A protein surface that mixes hydrocarbon side chains, charged groups and exposed backbone poses a chemical problem: a binder must displace water from the greasy parts without stranding the polar ones. Our example is a site formed by strands, a helix and loops on an ABM domain-containing protein from Mycobacteriaceae, and our binder is a nanobody. Nobody has measured binding here; every structure and outcome is a computed prediction.

The target sequence is: MRRAAVVQYHTSADSAGHNRNLIEEVLIELAARDPGGLDYQVFQFEDGTGFLHLAVFDGTADPFADCAADREFHRELEQRLATPPIISRAMLIGAYFGRNR

The starting nanobody, our first lead, is: QVQLVESGGGLVQPGGSLRLSCVASGFFGDFLSLSPMGWFRQAPGKEREGLSRIYAFKGVRTSYSDSVKGRFTISRDNAKNTVYLQMNSLKPEDTAVYYCARASTGDWSDEAFDYWGQGTQVTVSS

Computed backbone of the complex, before any changes:
Amino acid sequence: MRRAAVVQYHTSADSAGHNRNLIEEVLIELAARDPGGLDYQVFQFEDGTGFLHLAVFDGTADPFADCAADREFHRELEQRLATPPIISRAMLIGAYFGRNR
Amino acid sequence: QVQLVESGGGLVQPGGSLRLSCVASGFFGDFLSLSPMGWFRQAPGKEREGLSRIYAFKGVRTSYSDSVKGRFTISRDNAKNTVYLQMNSLKPEDTAVYYCARASTGDWSDEAFDYWGQGTQVTVSS
Repeated sequence: MRRAAVVQYHTSADSAGHNRNLIEEVLIELAARDPGGLDYQVFQFEDGTGFLHLAVFDGTADPFADCAADREFHRELEQRLATPPIISRAMLIGAYFGRNR
Repeated sequence: QVQLVESGGGLVQPGGSLRLSCVASGFFGDFLSLSPMGWFRQAPGKEREGLSRIYAFKGVRTSYSDSVKGRFTISRDNAKNTVYLQMNSLKPEDTAVYYCARASTGDWSDEAFDYWGQGTQVTVSS
């Protein structure tokens, strides 16, 4: 079974756009480097300030270790947050990806 | 995935000092600077005891149990994702396995700590 991490938080309204931009840079770098070992999805809630990060790992390697954009995302994260993050461990018990119809 | 790894334990004479380290790694490690972290211990035949806590969200807050206050100091190096416990004036009663732990929310009551390291043995022997 694959291990997962779930992180939830809210930013301040003034920081939400910047937070989204930093996340987009992480996803761009991951796509370009294609390190493998990770399924990573980040959601912005409809309230505009809520964020959920869902990461599912394929073993013990850390695909973020060499990701400069991830370091930039974390560098001043506290200043962007309105709430402390809630961080949960999970196990992936199943998935369905229904595409093309 | 996150691992909490304690180090720095060992055998020491009464009155001596040790410095424990807890290194967080993996995805959660980068978020740990914003979570409460704590040190606990468990001696054989006794219940696990909370010793000290540190929380650095919107200001740094620390807390100590009466049994260690004035002798132990918790500190944090966020650049290294590391929490320390400086233990001075050690007594035989401090002999235990020492654990690093974190809380998943901003609540830092003992019940809120839900993720634990493997532990490091500290033995204080005359």

Numbering runs sequentially along each chain, without an antibody scheme. Mutations are always in the binder, and each candidate is made from and compared with the current lead, the best design so far.

We begin with p.Phe31Leu in CDR1 and p.Phe57Ile in CDR2, which together are predicted to impair binding severely. In the lead, binder Phe31 lies against target Val7, Phe73, His74, Leu77 and Ile87, while binder Phe57 covers target Glu78, Leu81, Thr83 and Pro84. The candidate has no reliable bound arrangement. Smaller side chains may underfill these patches, but we cannot separate their effects.

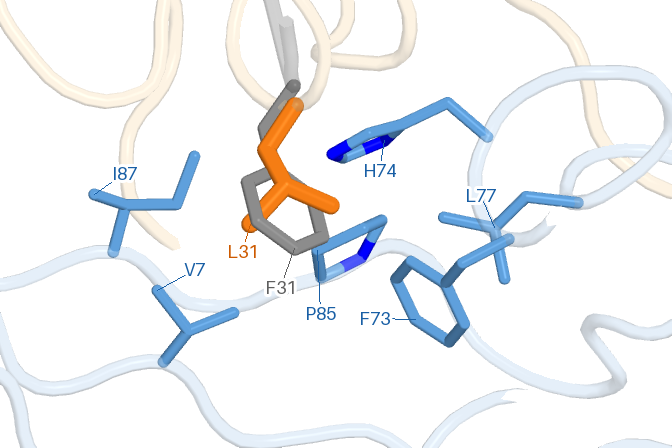
Here is p.Phe31Leu near target Val7, Phe73 and Leu77, with the old side chain gray, the new one orange and target residues blue. These views use one predicted model apiece and draw its polar contacts as dashes; the text counts only contacts that most of the models share.

Combining p.Phe27Met, p.Asp30Lys and p.Phe31Tyr is predicted to improve binding. Binder Asp30 sits near the like charge of target Asp70, and lysine turns that encounter into a salt bridge. Met27 keeps target Ala55, Phe57 and Phe64 but loses Ala5, Val7 and Tyr40, while Tyr31 trades target Phe73 for Pro85. Relief of repulsion is a plausible cause, though it is not isolated. All three mutations enter the current lead.

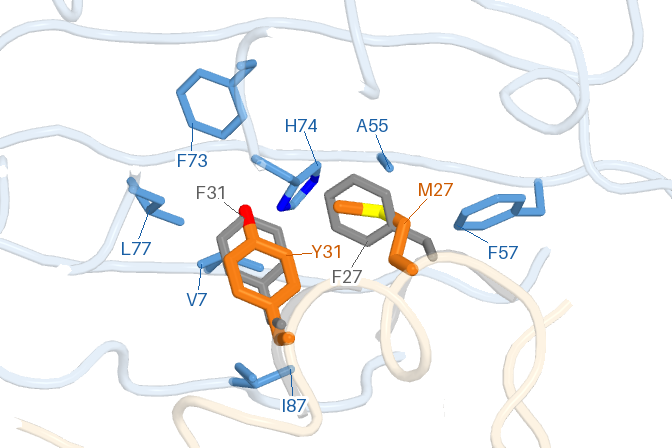
Mutations p.Phe31Tyr and p.Phe27Met appear with target Val7, Phe57, His74 and Leu77.

The pair p.Lys30Gly and p.Leu34Tyr is predicted to be neutral. Glycine gives up the salt bridge. Tyr34 keeps leucine's contacts with target Leu77, Glu78 and Pro85, adding Leu81 and a hydrogen bond to the Glu78 backbone. Gain and loss may cancel, and the lead stands.

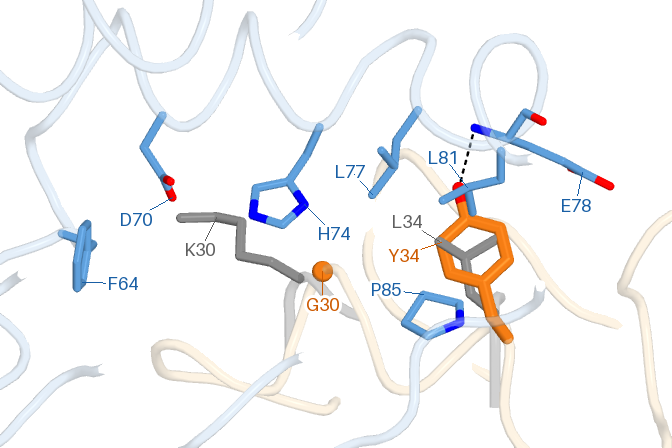
Target Asp70, Glu78 and Leu81 accompany p.Leu34Tyr and p.Lys30Gly.

On its own, p.Phe28Leu is predicted to be harmless. The CDR1 ring rests on target Ile87 and Arg89, whereas leucine finds no lasting partner; elsewhere, binder Lys30 gains a salt bridge to target Asp62. The ring seems dispensable, but without an advantage the mutation is left behind.

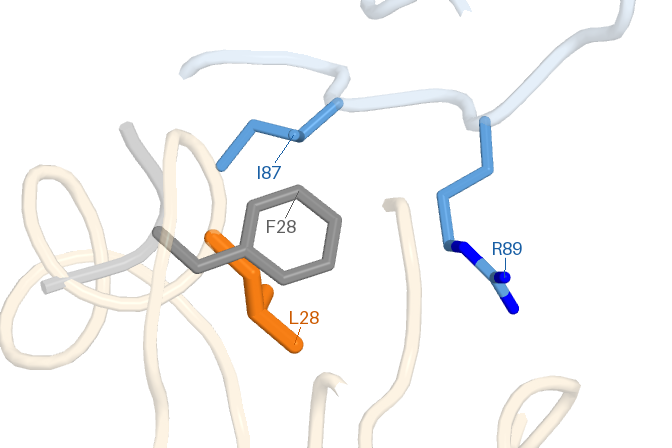
We see p.Phe28Leu beside target Ile87 and Arg89.

Together, p.Phe28Asp, p.Tyr31Val and p.Gly106Ile are predicted to be strongly deleterious. In the lead, both aromatics touch target Ile87, and Gly106 in CDR3 only grazes target Pro84. The candidate cannot be placed with confidence. Putting a charge near hydrophobic surface while shrinking residue 31 could be costly, as could losing glycine's flexibility.

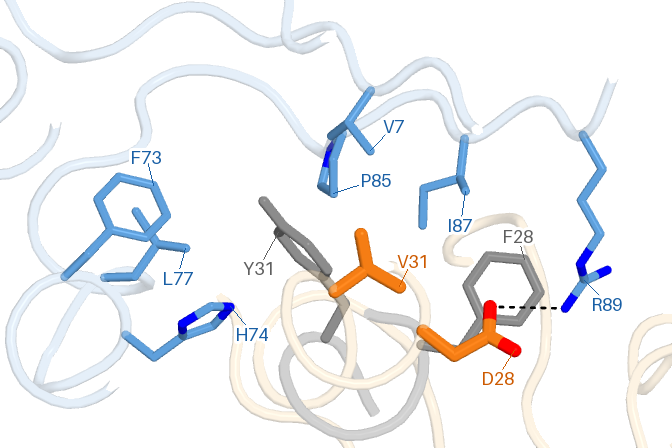
This view shows p.Tyr31Val and p.Phe28Asp with target Val7, Leu77, Ile87 and Arg89.

A candidate with p.Phe28Asp, p.Lys30Arg and p.Lys58Phe is predicted to be very harmful. The lead's Lys58, in CDR2, hydrogen-bonds to the backbone of target Glu78 and Leu81, something a phenyl side chain cannot do. With no trustworthy complex to inspect, however, the aspartate is just as much a suspect.

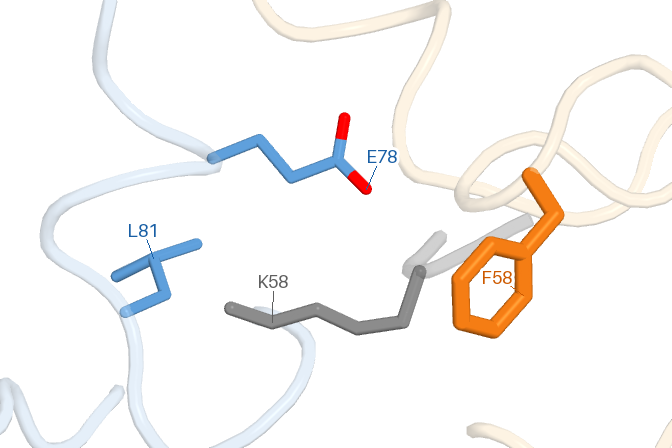
Mutation p.Lys58Phe is drawn near target Glu78 and Leu81, with the candidate laid onto the lead's pose.

Pairing p.Phe28Leu with p.Ala56Val is predicted to leave binding about the same. This time Leu28 touches target Ala5 and Ile87, in place of the ring's Ile87 and Arg89. Binder residue 56, in CDR2, merely brushes target Glu78 in either form. Neither mutation is kept.

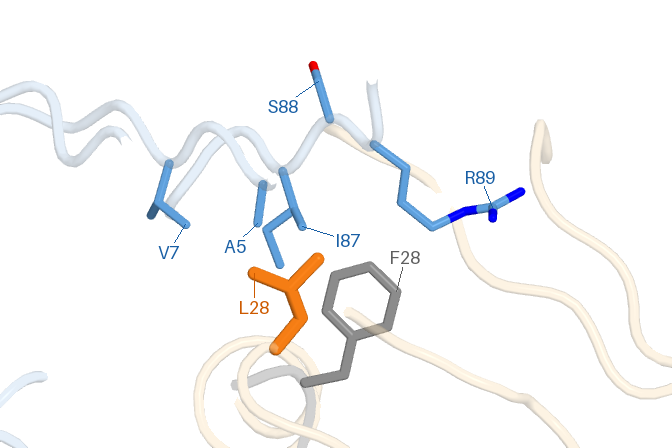
Target Ala5, Ile87 and Arg89 frame p.Phe28Leu.

Next, p.Tyr31Glu with p.Ser104Asp is predicted to impair binding. Tyrosine's broad contact with target Val7, His74, Leu77, Pro85 and Ile87 dwindles to a glancing touch on His74. In CDR3, residue 104 loses its backbone-to-backbone hydrogen bond with target Ile87. Carboxylates are expensive to strip of water, which may explain why neither settles onto this largely nonpolar surface.

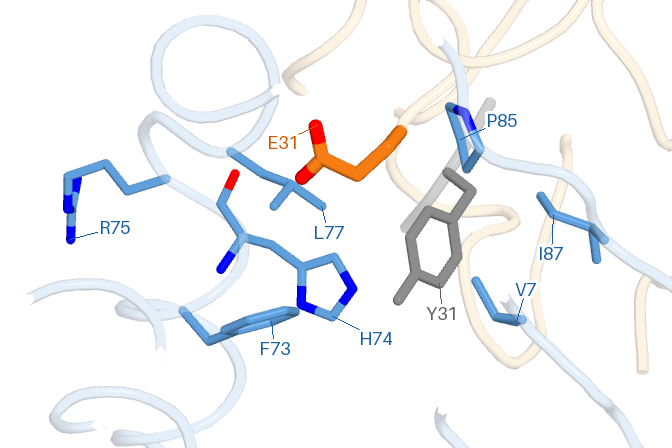
Here p.Tyr31Glu is shown among target Val7, His74, Leu77 and Ile87.

The single mutation p.Ser35Trp is predicted to be harmful. This CDR1 serine scarcely reaches target Ile87; tryptophan packs against it, and binder Leu34 gains target Leu81. These added contacts do not explain the loss, although the bulky indole may be hard to accommodate.

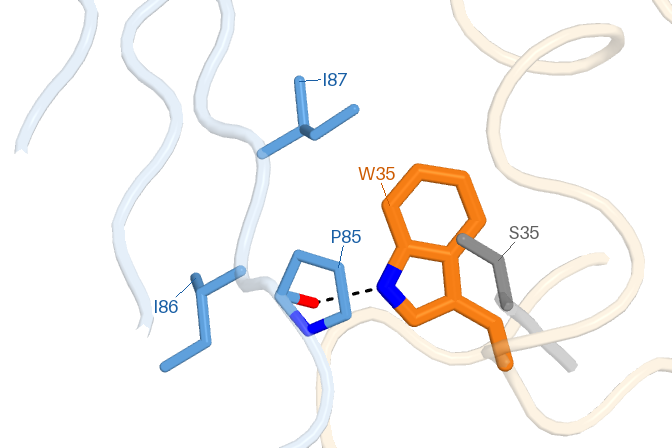
Mutation p.Ser35Trp appears beside target Pro85, Ile86 and Ile87.

Introducing p.Lys30His and p.Lys58Ile is predicted to impair binding greatly. No dependable complex emerges. Histidine, mostly uncharged, is a poor salt-bridge partner for target Asp70, and isoleucine's side chain cannot donate hydrogen bonds to the target backbone at Glu78 or Leu81. Both candidates lacking Lys58 fare badly, which suggests a role for it without isolating one.

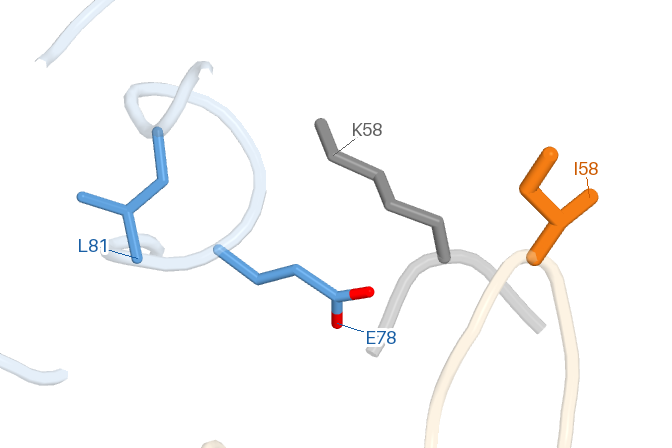
With the candidate laid onto the lead's pose, p.Lys58Ile is shown by target Glu78 and Leu81.

The mutations p.Met27Trp and p.Tyr115Trp are predicted to be neutral together. Trp27 adds target Ala5, Val7 and Tyr40 to methionine's contacts, while residue 115 in CDR3 leans on target Arg89 with either ring. The wider coverage brings no net benefit, so the current lead stays.

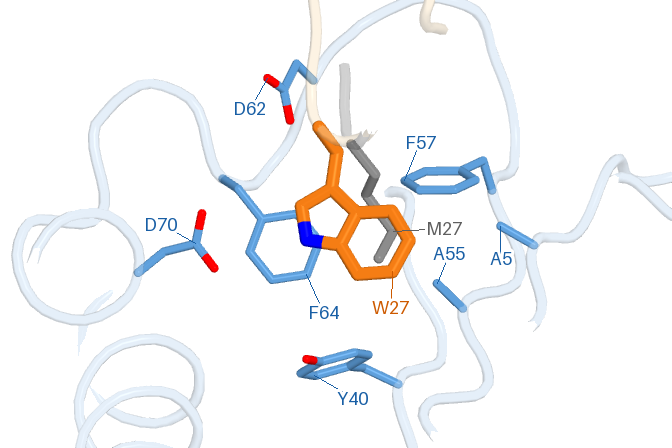
We see p.Met27Trp with target Ala5, Tyr40, Phe57 and Phe64.

Taken together, p.Lys30Leu, p.Tyr31Asn and p.Tyr55Glu are predicted to be deleterious. The bridge to target Asp70 disappears, Asn31 retains only target His74, and residue 55 in CDR2 loses its faint touch on target Pro84. The nanobody shifts, moving its Leu34 from target Leu77 and Glu78 to Ile87. CDR1 may have lost its hold on the helix.

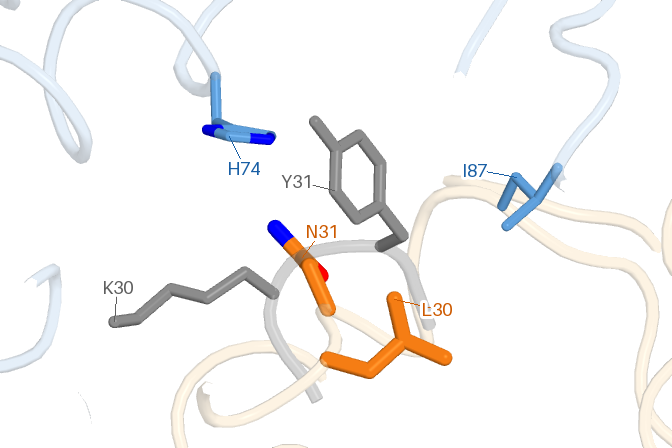
Mutations p.Tyr31Asn and p.Lys30Leu appear near target His74 and Ile87, with the old binder laid onto the new pose.

By itself, p.Lys30Arg is predicted to be harmless. Arginine preserves the contacts with target Asp70 and His74, also bridging to Asp62 and touching Phe64, while binder Tyr31 loses target Pro85. Either cation seems to suit this acidic neighbourhood, and lysine remains.

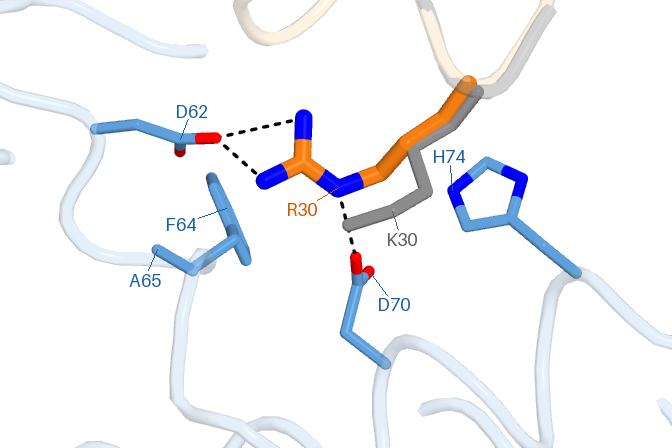
Target Asp62, Phe64, Asp70 and His74 surround p.Lys30Arg.

Combining p.Tyr31Leu and p.Phe113Leu is predicted to impair binding. Leu31 keeps target Val7, Leu77, Pro85 and Ile87 but loses His74, and binder Lys30 parts from target Asp70. Hydrophobicity alone may not replace a ring at 31. Residue 113 in CDR3 has no persistent target contact either way, but it could act through loop shape.

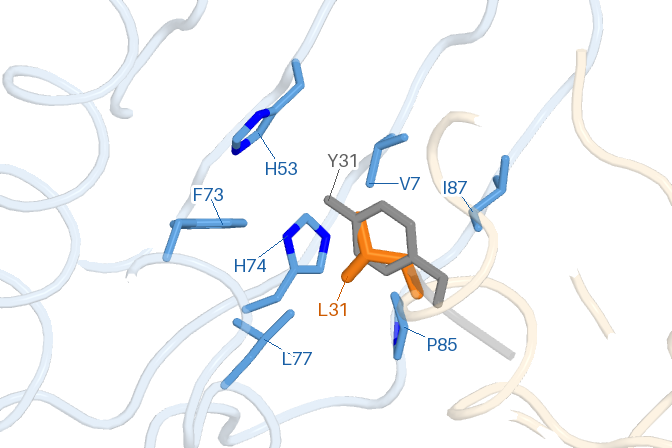
This view places p.Tyr31Leu among target Val7, His74, Leu77 and Ile87.

With p.Met27Phe and p.Lys30Arg, binding is predicted to be essentially unchanged. Phe27 extends methionine's reach to target Ala5 and Val7, and Arg30 again bridges target Asp62 and Asp70, while binder Tyr31 slips off target Pro85. The extra contacts bring no clear gain, and we keep the current lead.

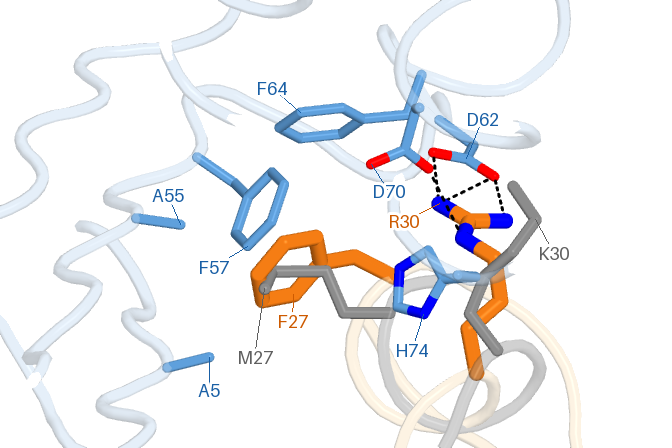
Here are p.Met27Phe and p.Lys30Arg with target Ala5, Phe57, Asp62 and Asp70.

The pairing of p.Met27Phe with p.Met37Thr is predicted to be beneficial. Phe27 now covers target Ala5, Val7 and Tyr40 as well as Ala55, Phe57 and Phe64, and binder Tyr115 gains hydrogen bonds to the backbone of target Ile87 and Arg89. Residue 37, at the end of CDR1, makes no regular target contact before or after. Since Phe27 brings no gain alongside Arg30, threonine may contribute indirectly. Both mutations pass into the current lead.

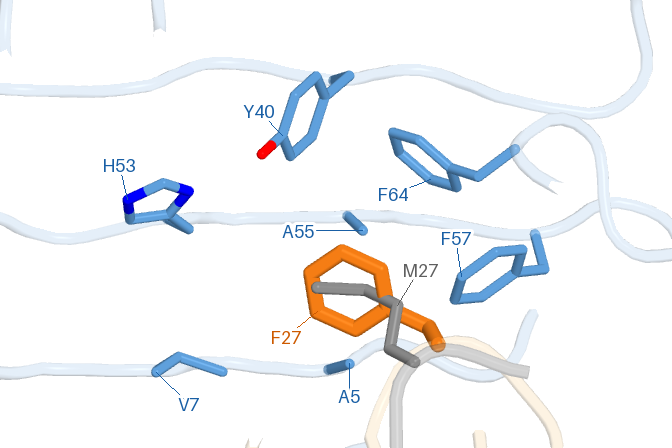
Mutation p.Met27Phe is drawn with target Val7, Tyr40, Phe57 and Phe64.

On that background, p.Ser35Leu is predicted to be helpful. Where serine only skims target Pro85 and Ile87, leucine nestles against both, although binder Tyr115 loses its new hydrogen bonds. The benefit belongs to this one mutation, probably because an aliphatic side chain buries those nonpolar residues. It joins the current lead.

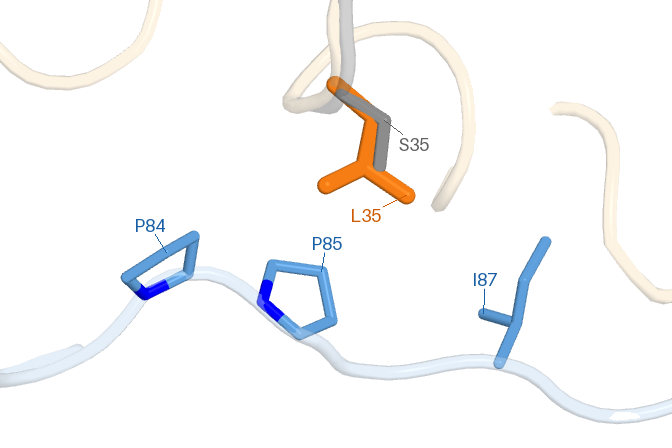
We see p.Ser35Leu beside target Pro84, Pro85 and Ile87.

At the same position, p.Leu35Tyr is predicted to be severely deleterious. Tyrosine keeps leucine's partners, adds target Pro84 and hydrogen-bonds to the backbone of target Pro85 and Ile86. However, binder Ser104 and Tyr115 lose their packing against target Ile87. Recalling tryptophan here, we can infer that a large ring fits poorly, whatever contacts it makes itself. Leucine stays.

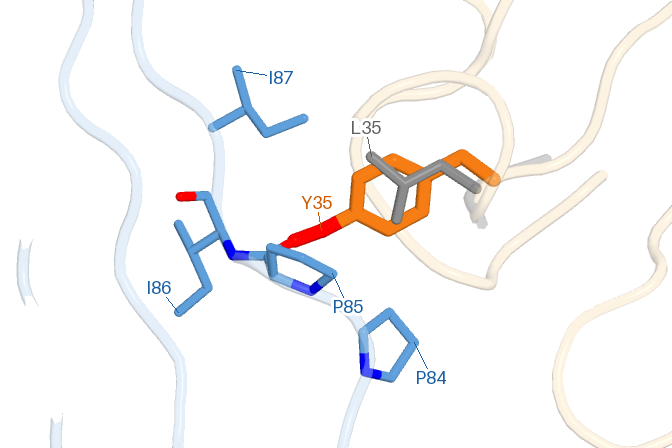
Target Pro84, Pro85, Ile86 and Ile87 accompany p.Leu35Tyr.

The best design overall is therefore the Leu35 lead, which is predicted to bind far better than the start. It differs from the start by p.Asp30Lys, p.Phe31Tyr, p.Ser35Leu and p.Met37Thr.

Its sequence is: QVQLVESGGGLVQPGGSLRLSCVASGFFGKYLSLLPTGWFRQAPGKEREGLSRIYAFKGVRTSYSDSVKGRFTISRDNAKNTVYLQMNSLKPEDTAVYYCARASTGDWSDEAFDYWGQGTQVTVSS

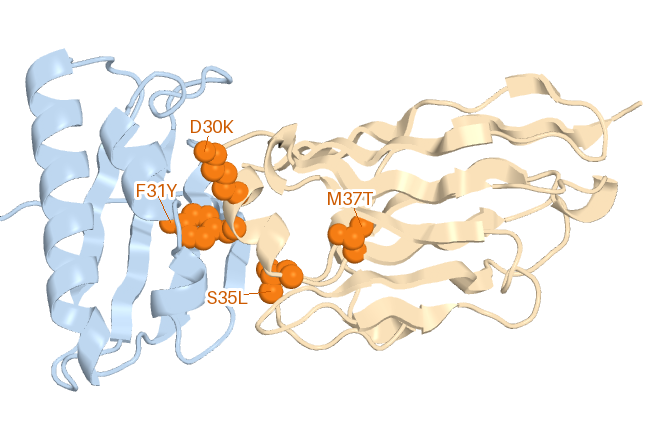
The whole final complex shows the target in pale blue, the binder in pale orange and side chains that differ from the start as orange spheres.

So what does this target want? The predictions favor a hydrophobic CDR1 spread across its strands and helix. Binder Phe27 covers the patch around target Ala55, Phe57 and Phe64, though other large nonpolar residues are tolerated there, as leucine is at binder position 28. They favor an aromatic ring at binder position 31, against target Val7, His74 and Leu77, with Leu34 alongside and a medium aliphatic side chain at 35, over target Pro85 and Ile87. Lysine and arginine serve about equally at binder position 30, although the final model retains only the contact with target His74, without the salt bridge.

Around that core, the favored design keeps binder Phe57 on the target loop from Leu81 to Pro84, with binder Lys58 and Ser104 hydrogen-bonded to target backbone and Tyr115 against target Ile87 and Arg89. The predictions argue most directly against bulky aromatics at binder position 35. Less certainly, because those mutations come in groups, they argue against aspartate at 28 or 104, nonaromatic residues at 31, and hydrophobic replacements for Lys58.